The target was the biotin carboxyl carrier protein of acetyl-CoA carboxylase, from Gammaproteobacteria.

Target sequence (its residues take no prefix): MDIKKINRLIKLVKKTKITELEISNKDESIRINYLNNKYLTNNLNYNLYNKKNTEYKKEKKTKELTGHKIRSPMVGTFYITPNPTSKPFITIGQKINIGDTLCIIEAMKIMNHIESDKSGIIKSILIKNGQPVEFNEPLIIIE

Starting antibody Fv (heavy chain H:, light chain L:, each numbered sequentially): VH: QVQLVQSGAEVKKPGASVKVSCKAFGYTFTDFEYHWVRQAPGQGLEWVGWINAYRGIANYAQKFQGRVTMTRDTSISTAYMELSRLRSDDTAVYYCARRTESSNALGIWGQGTMVTVSS VL: DIQMTQSPSSVSASVGDRVTIACRASESIRSRLNWYQQRPGKAPQLLIYAADKLQSGVPSRFSGSGSGTDFTLTINSLQPEDFATYYCQQTKQYPFTFGGGTKLEIK

Backbone model:
């Protein structure tokens, strides 16, 4: 996705004062919503729902965005141990060097050992053992 | 061309078992996980569990633990769900589905198999 | 388990109308929410994944929004084929739970 194209669309929405712009193709979709004033009464449920959700999102995003994030390279299942009887690869507060194994992402035929690309301290582990993950999902925060 | 084809409707008595099949066409069967979802008549959707087709390892919703077994036969590209000790509230359409390539969302669904449990 | 609550349970609308359907999770699921359409007697079909991404082949009159716990499916300019039951589903954690469904009926 081209960031320059996205910025141009945002400026267009602001300049034309339209409330919503959607551009989609086969592989991707961009939807920009510009709330110029409060919503009409005939859309009350939608308006209240969106307002609450937006406020939640801002607060949670700020809290969750501190530190270096290790992200999943694929859709799959997260494992913090190499097998059911082993100790975890990492624990919160542990010092980690570049190249240290942090977790496994299992997908179909692949057991992907995720190595740290940064030295630091494990701040948090965002996924529980045996749970699903999506592409690019944050797994681990290192400070 | 990509599709999942399930076995036909079944009528069972309480206490029996049923084994539903789900055959994959048009792609490599072992590249995906297969989920089972059921729907009682007039009701919503209920997730039963999933199986990794390559490894043959399954995971079940707690409600079904001990009564459900999910297996597969990679030589015929077929997943199976067997539900034992059937009761009348197990009457439902049973769907198999596989995830999309890009998410855990269920992008391809079988046509469903009606399982009726009646005395 | 994460509980998914849909509202309304049913809605009557006319062709050309705009409809919104709400879905609430009992805890944050970030954007791991999917929407499915089920026509009578048919298997569900995926409409929206990751809260707001259209599945390939789905008309642009369908849109999703939300994050965290509160999500919305919007259908702009209803068509005759849109009269169906709609389900939300979370995929944040196993078990993958569904909302109770919203039946969209012709007025």
């Amino acid at each position: 996705m081209d960031i320059k194209k996205i910025n141009r669309l945002i400026k267009l929405v602001k300049k034309t004062k339209i409330t919503e712009l959607e551009i989609s193709n086969k592989d991707e979709s961009i939807r920009i919503n510009y709330l110029n004033n409060k919503y009409l009464t005939n859309n009350l449920n939608y308006n209240l729902y969106n307002k609450k959700n937006t406020e939640y999102k801002k607060e949670k995003k700020t809290k969750e965005l501190t530190g270096h994030k290790i992200r999943s390279p694929m859709v799959g299942t997260f494992y913090i141990t190499p097998n059911p009887t082993s100790k975890p690869f990492i624990t919160i507060g542990q010092k980690i060097n570049i190249g240290d194994t942090l977790c496994i992402i299992e997908a179909m035929k692949i057991m992907n050992h995720i190595e740290s690309d940064k030295s630091g301290i494990i701040k948090s582990i965002l996924i529980k053992n045996g749970q699903p993950v999506e592409f690019n999902e944050p797994l681990i925060i290192i400070e | 061309q990509v599709q999942l084809v399930q076995s036909g409707a079944e009528v069972k008595k309480p206490g029996a078992s049923v084994k539903v099949s789900c055959k994959a066409f048009g792609y490599t069967f072992t590249d995906f996980e297969y989920h089972w979802v059921r729907q009682a008549p007039g009701q919503g959707l209920e997730w039963v569990g999933w199986i990794n087709a390559y490894r043959g390892i399954a995971n079940y919703a707690q409600k079904f633990q001990g009564r459900v077994t999910m297996t597969r036969d990679t030589s015929i590209s077929t997943a199976y769900m067997e539900l034992s000790r059937l009761r009348s509230d197990d009457t439902a359409v049973y769907y198999c589905a596989r995830r999309t390539e890009s998410s855990n969302a269920l992008g391809i669904w079988g046509q469903g198999t009606m399982v009726t449990v009646s005395s | 388990d994460i509980q998914m609550t849909q509202s309304p349970s049913s809605v009557s609308a006319s062709v050309g109308d705009r409809v919104t359907i709400a879905c609430r999770a009992s805890e944050s699921i970030r954007s791991r929410l999917n929407w499915y359409q089920q026509r009578p007697g048919k298997a569900p079909q995926l409409l929206i994944y990751a809260a707001d991404k259209l599945q390939s082949g789905v008309p642009s009159r369908f849109s999703g929004s939300g994050s965290g716990t509160d999500f919305t499916l919007t259908i702009n300019s209803l068509q005759p084929e849109d009269f169906a039951t709609y389900y939300c589903q979370q995929t944040k954690q196993y078990p993958f739970t569904f909302g109770g469904g919203t039946k969209l009926e012709i007025k």

All structures and binding effects described here, however plausible, were computed rather than measured.

The first trial combined H:D31V and L:Y94E, which basically pushed predicted binding downward. In the starting design, H:Asp31 formed a salt bridge with Lys109, while L:Tyr94 lay against Gln131 and Pro132 and hydrogen-bonded to Gln131 through its backbone. The variant could not be placed reliably, but losing a charge pair and an aromatic surface was a plausible cost. The starting design remained the baseline.

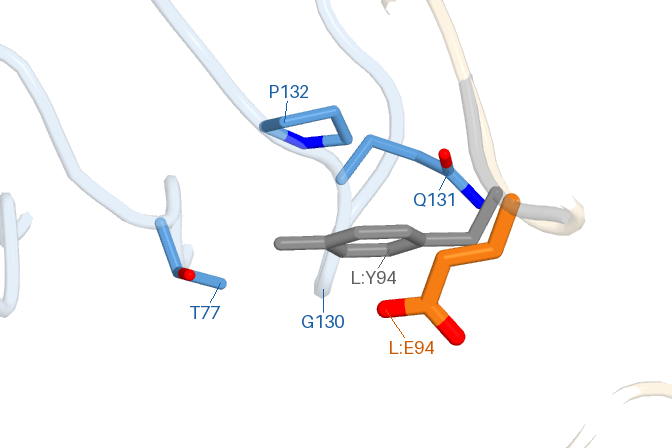
L:Y94E is laid onto the earlier pose, with the old side chain gray, the new one orange, and target Thr77, Gly130, Gln131 and Pro132 blue. Throughout, dashed lines are the polar contacts of just the one model drawn; only those that persist from model to model count as bonds in the text.

The L:L54E and L:Q93R changes seemed to do nothing for predicted binding and were dropped. Neither residue at L:54 made steady contact with the target. L:Gln93 had only grazed Gln131 and Pro132, whereas L:Arg93 rested on Gln131 but brought its positive charge near Lys128. As the pose shifted, H:Glu33 gained a hydrogen bond to the Met108 backbone and L:Arg30 lost its salt bridge with Glu137, so gains and losses may have cancelled.

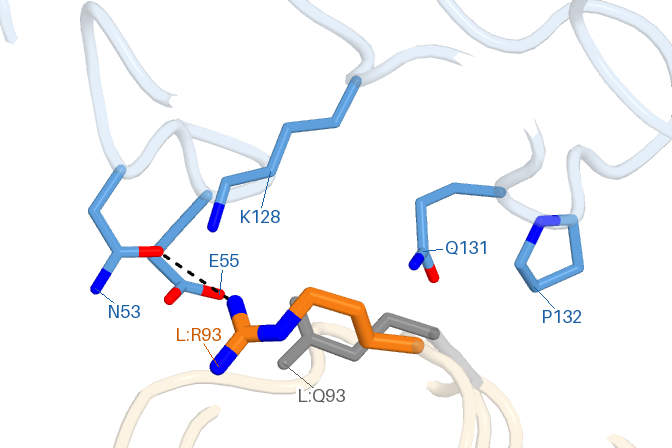
L:Q93R is shown with target residues including Lys128, Gln131 and Pro132.

For H:R99G with L:F96I, the computed verdict was strongly destabilizing for binding, and the baseline stood. H:Arg99 had packed against Val75, and L:Phe96 against Pro132. No dependable pose emerged. Glycine removed one side chain and isoleucine replaced a flat ring with a branched shape, so either could have spoiled the fit to these nonpolar residues.

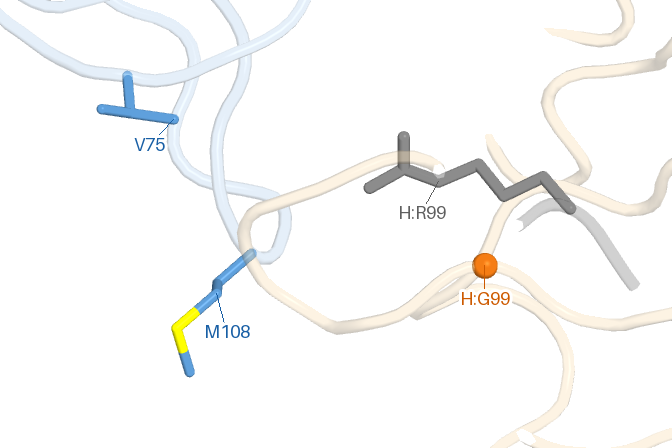
H:R99G is shown with target Val75 and Met108.

Carrying H:Y54H and L:R32K, the modelled complex appeared about as stable as the baseline, which was retained. The smaller histidine kept the tyrosine's contact with Lys109 but not with Met108, and H:Arg55 stopped packing against Glu106. L:Lys32 reproduced the arginine's packing on Glu134 and its salt bridge with Glu137, suggesting that either long, positive side chain suited this acidic patch.

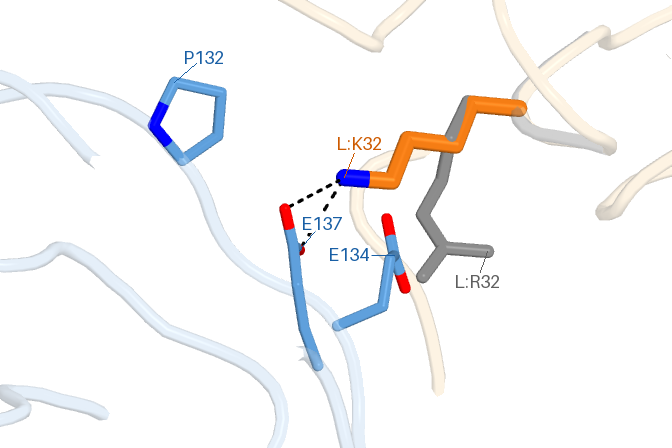
L:R32K is shown with target Pro132, Glu134 and Glu137.

Together, H:S102R and H:N104W pushed predicted binding upward and became part of the baseline. H:Ser102 had hardly reached the target, whereas H:Arg102 lay against Phe135. H:Trp104 gave up the asparagine's side-chain hydrogen bond to Glu134 but still packed there, and kept both the bond to the Val133 backbone and the bond from its own backbone to Glu134. It also covered Val75, Gly76 and Pro132, as suits a broad ring that can donate a hydrogen bond. Elsewhere, L:Arg32 gained a salt bridge with Glu134 and H:Arg55 lost its packing on Glu106. More buried surface probably helped, though neither mutation was tested alone.

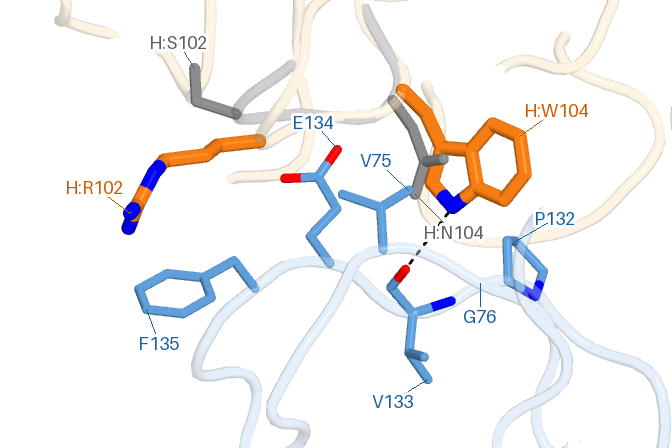
H:N104W and H:S102R are shown with target Val75, Gly76 and Pro132 through Phe135.

The H:R55E and L:R32P changes seemed to leave predicted binding about where it was, and neither was kept. H:Arg55 had paired with Glu106 and touched Met111, while glutamate put a like charge beside Glu106. Proline lost the salt bridges from L:Arg32 to Glu134 and Glu137. The pose moved, but the contacts did not explain why these losses were tolerated.

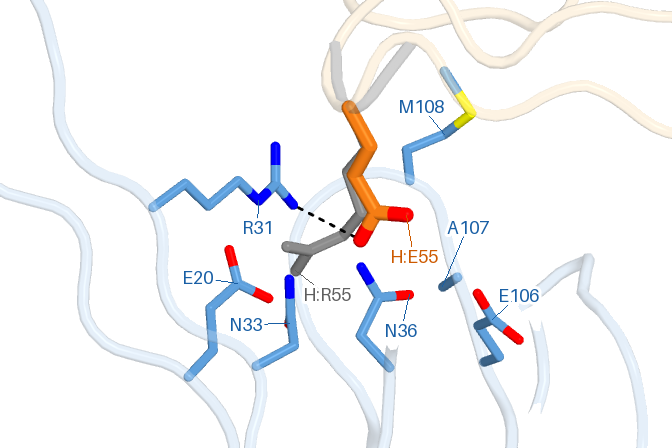
H:R55E is shown with target residues including Glu106, Ala107 and Met108.

The next trial paired H:S103G with L:S31N, and the computed verdict was stabilizing for binding. H:Ser103 had packed against Glu134, whereas glycine only brushed Val75 and Glu134. Position L:31 had no lasting target contact before or after. Glycine's flexibility may have let the loop settle between H:Arg102 and H:Trp104, but no new contact accounted for the gain. Both mutations were carried forward.

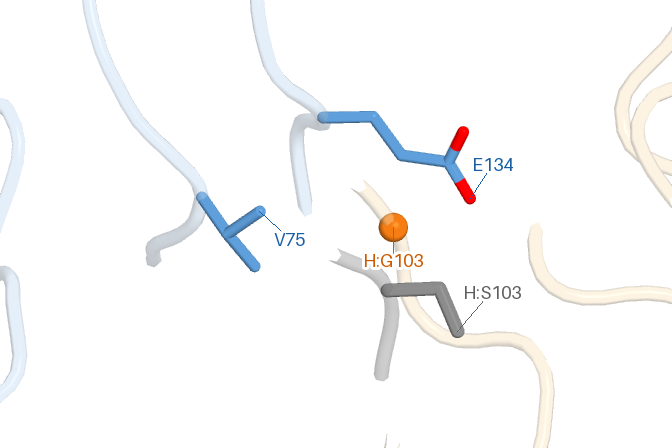
H:S103G is shown with target Val75 and Glu134.

Carrying H:N52F and H:R55Y, the modelled complex appeared far less stable than the baseline, and both were discarded. H:Asn52 and H:Arg55 had each hydrogen-bonded to the Met108 backbone. Phenylalanine still touched Met108 but had no polar group to offer, and tyrosine lost both its position's bond and the Met111 contact. H:Tyr54 also slipped off Met108, and L:Tyr94 lost a hydrogen bond to Thr77. Two bulky rings apparently fitted poorly where the target's backbone had found polar partners.

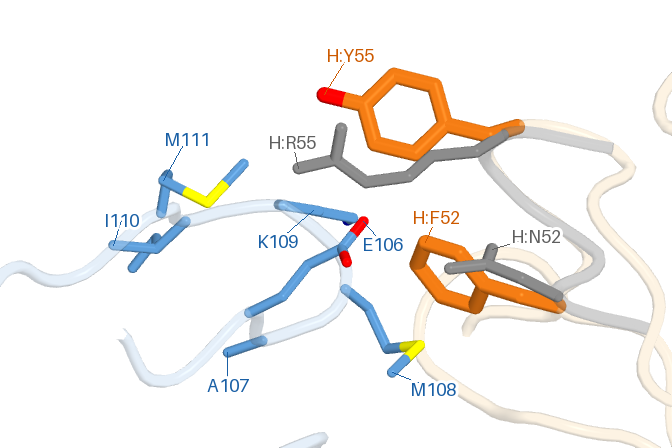
H:R55Y and H:N52F are shown with target Glu106 through Met111.

Basically, H:A53V with L:R30N moved predicted binding upward, giving a new baseline. Valine, like alanine before it, only skimmed Met108. L:Asn30 gave up the arginine's salt bridge with Glu137, while L:Arg32 gained packing against that glutamate in the shifted pose. The source of the improvement was unclear, but the bridge from L:30 seemed dispensable.

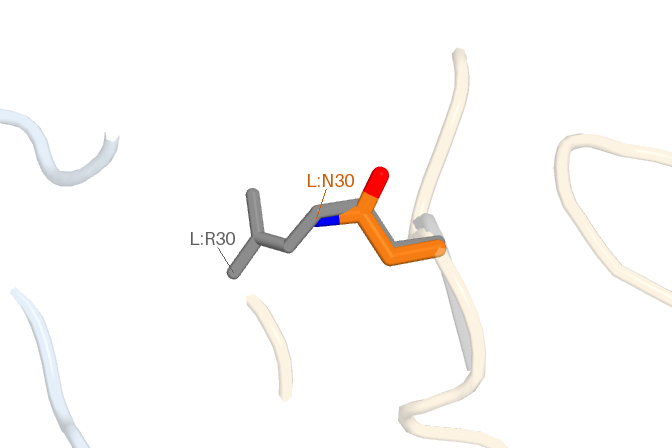
L:R30N is shown with no target residue close enough to draw.

The H:F32Y and L:K92L changes seemed to hurt predicted binding and were not adopted. Before and after, H:32 made only glancing contact with Met108, as did L:92 with Gln131 and Pro132. L:Arg32 gained a hydrogen bond to the Pro132 backbone but lost its packing on Glu137. The harm was perhaps indirect, since residues at the rim can influence how their neighbors sit.

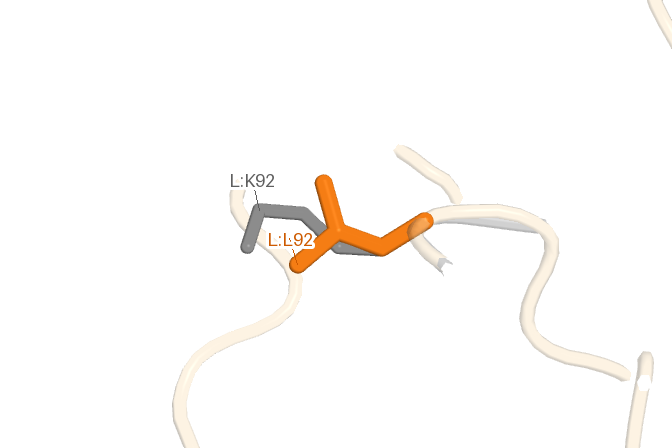
L:K92L is shown with no target residue within drawing range.

For H:W104M with L:Q93L, the prediction was strongly destabilizing for binding, so the baseline stayed. Leucine preserved the glutamine's packing on Gln131. Methionine still reached Val75 and Pro132 but lost the tryptophan's packing on Gly76 and Glu134 and both hydrogen bonds. The bonds from H:Asn52 to the Met108 backbone and between the backbones of H:Arg102 and Phe135 also disappeared. Losing tryptophan was the likelier cause, suggesting that hydrophobicity alone was not enough there.

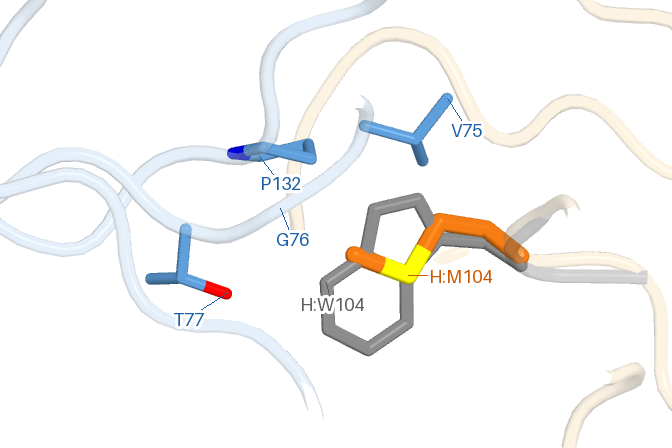
H:W104M is shown with target Val75, Gly76, Thr77 and Pro132.

With H:R55Y and L:T91S, the modelled complex looked much less stable than the baseline, which was retained. Position L:91 stayed at the fringe of Pro132 and Glu134. H:Tyr55 packed against Glu106 and bonded to the Lys109 backbone, replacing the arginine's Glu106 salt bridge, Met108 backbone bond and Met111 contact. H:Asn52 left Met108 to bond with Glu106, and H:Glu33 lost Met108 too. The tyrosine probably disrupted the wider grip on that loop.

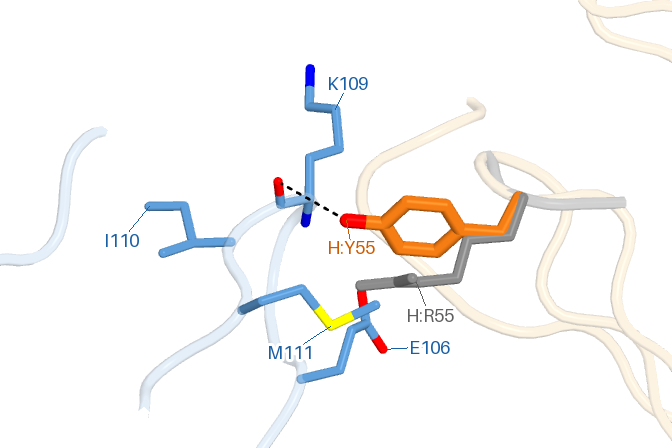
H:R55Y is shown with target Glu106, Lys109, Ile110 and Met111.

Combining H:I57F with L:K92L pushed predicted binding downward, and neither was kept. Phenylalanine reached Glu106, where isoleucine had made no steady contact, but a nonpolar ring is a poor partner for a carboxylate. L:Leu92 remained as peripheral as the lysine, and L:Arg32 again gained a bond to the Pro132 backbone. This second decline with L:K92L cast suspicion on it without isolating it.

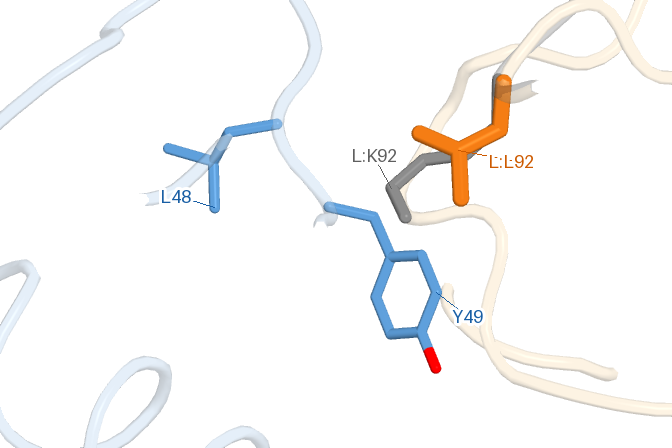
L:K92L is shown with target Leu48 and Tyr49.

The L:Q93G and L:Y94L changes seemed to hurt predicted binding badly, leaving the baseline in place. L:Gln93 had rested on Gln131, and L:Tyr94 had covered Gln131 and Pro132 while hydrogen-bonding to Thr77 and, through its backbone, to Gln131. Glycine and leucine barely reached this strand. As in the first trial, the result suggested that the tyrosine mattered, though a second mutation accompanied its loss each time.

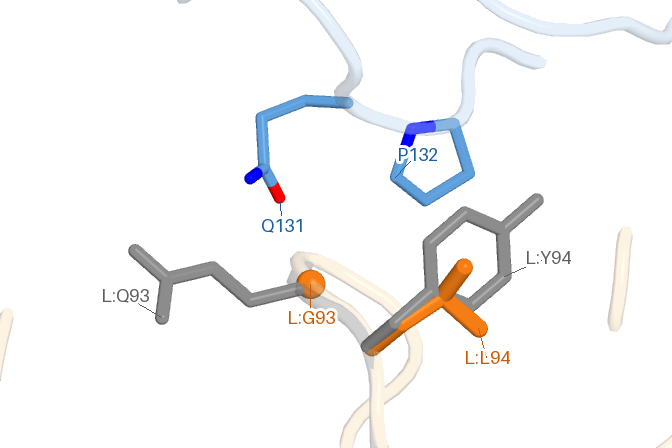
L:Y94L and L:Q93G are shown with target Gln131 and Pro132.

For H:I57W with L:R32T, the computed verdict was strongly destabilizing for binding, and both were dropped. H:Ile57 had made no lasting contact, whereas L:Arg32 had packed and paired with Glu134 and Glu137. The variant had no trustworthy pose. Threonine could not supply those salt bridges, but their loss had been tolerated with proline in an earlier baseline, so crowding by tryptophan may have contributed.

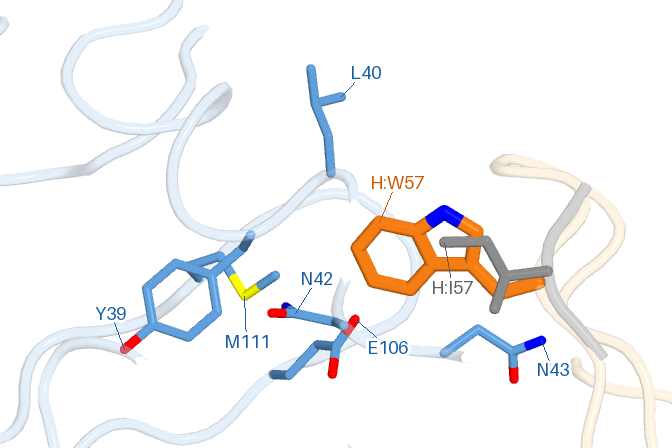
H:I57W is laid onto the earlier pose, with target residues including Glu106 and Met111.

Carrying H:R55Y and H:I57M, the modelled complex appeared far less stable than the baseline. Methionine added only a faint touch on Glu106. Tyrosine lay against Met108 and Lys109 and bonded to the Lys109 backbone, but lost the arginine's salt bridge, Met108 backbone bond and Met111 contact. Every trial containing H:R55Y fared far worse while the one containing H:R55E did not, implicating the ring's shape more than the lost charge.

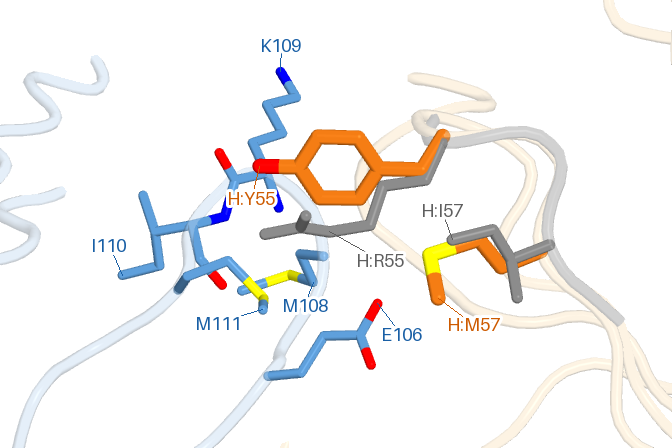
H:R55Y and H:I57M are shown with target Glu106 and Met108 through Met111.

The best design overall carried H:A53V, H:S102R, H:S103G, H:N104W, L:R30N and L:S31N. It was predicted to bind far better than the start, with moderate confidence in its modelled interface.

Final sequence: VH: QVQLVQSGAEVKKPGASVKVSCKAFGYTFTDFEYHWVRQAPGQGLEWVGWINVYRGIANYAQKFQGRVTMTRDTSISTAYMELSRLRSDDTAVYYCARRTERGWALGIWGQGTMVTVSS VL: DIQMTQSPSSVSASVGDRVTIACRASESINNRLNWYQQRPGKAPQLLIYAADKLQSGVPSRFSGSGSGTDFTLTINSLQPEDFATYYCQQTKQYPFTFGGGTKLEIK

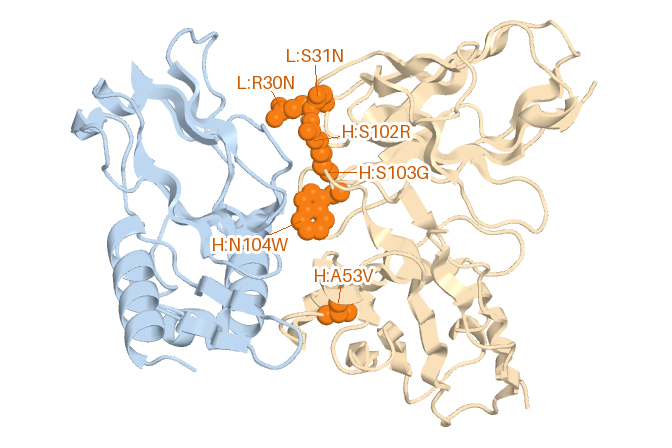
The whole final complex is shown with the target pale blue, the binder pale orange and the mutated side chains as orange spheres.

The predictions favored aromatic side chains over the target surface formed by Val75 to Thr77 and Gln131 to Glu134. H:Trp104 and L:Tyr94 combined broad packing with hydrogen bonds, supported by L:Phe96 on Pro132, H:Arg99 on Val75 and H:Arg102 on Phe135, with a small glycine at H:103. Around Met108, they favored polar partners for the target backbone, H:Asn52 and H:Arg55, alongside packing from H:Glu33 and H:Tyr54 and an acidic H:Asp31 facing Lys109. A long, positive residue at L:32 suited Glu134 and Glu137, although salt bridges were an unreliable guide to outcome.

The predictions disfavored tyrosine at H:55 and pairs of mutations that removed the rings at H:104, L:94 or L:96 or the side chain at H:99. Variants with leucine at L:92, phenylalanine at H:52 or a replacement for H:Ile57 also fared worse. Because the mutations always came in pairs, each single-position preference remained an inference.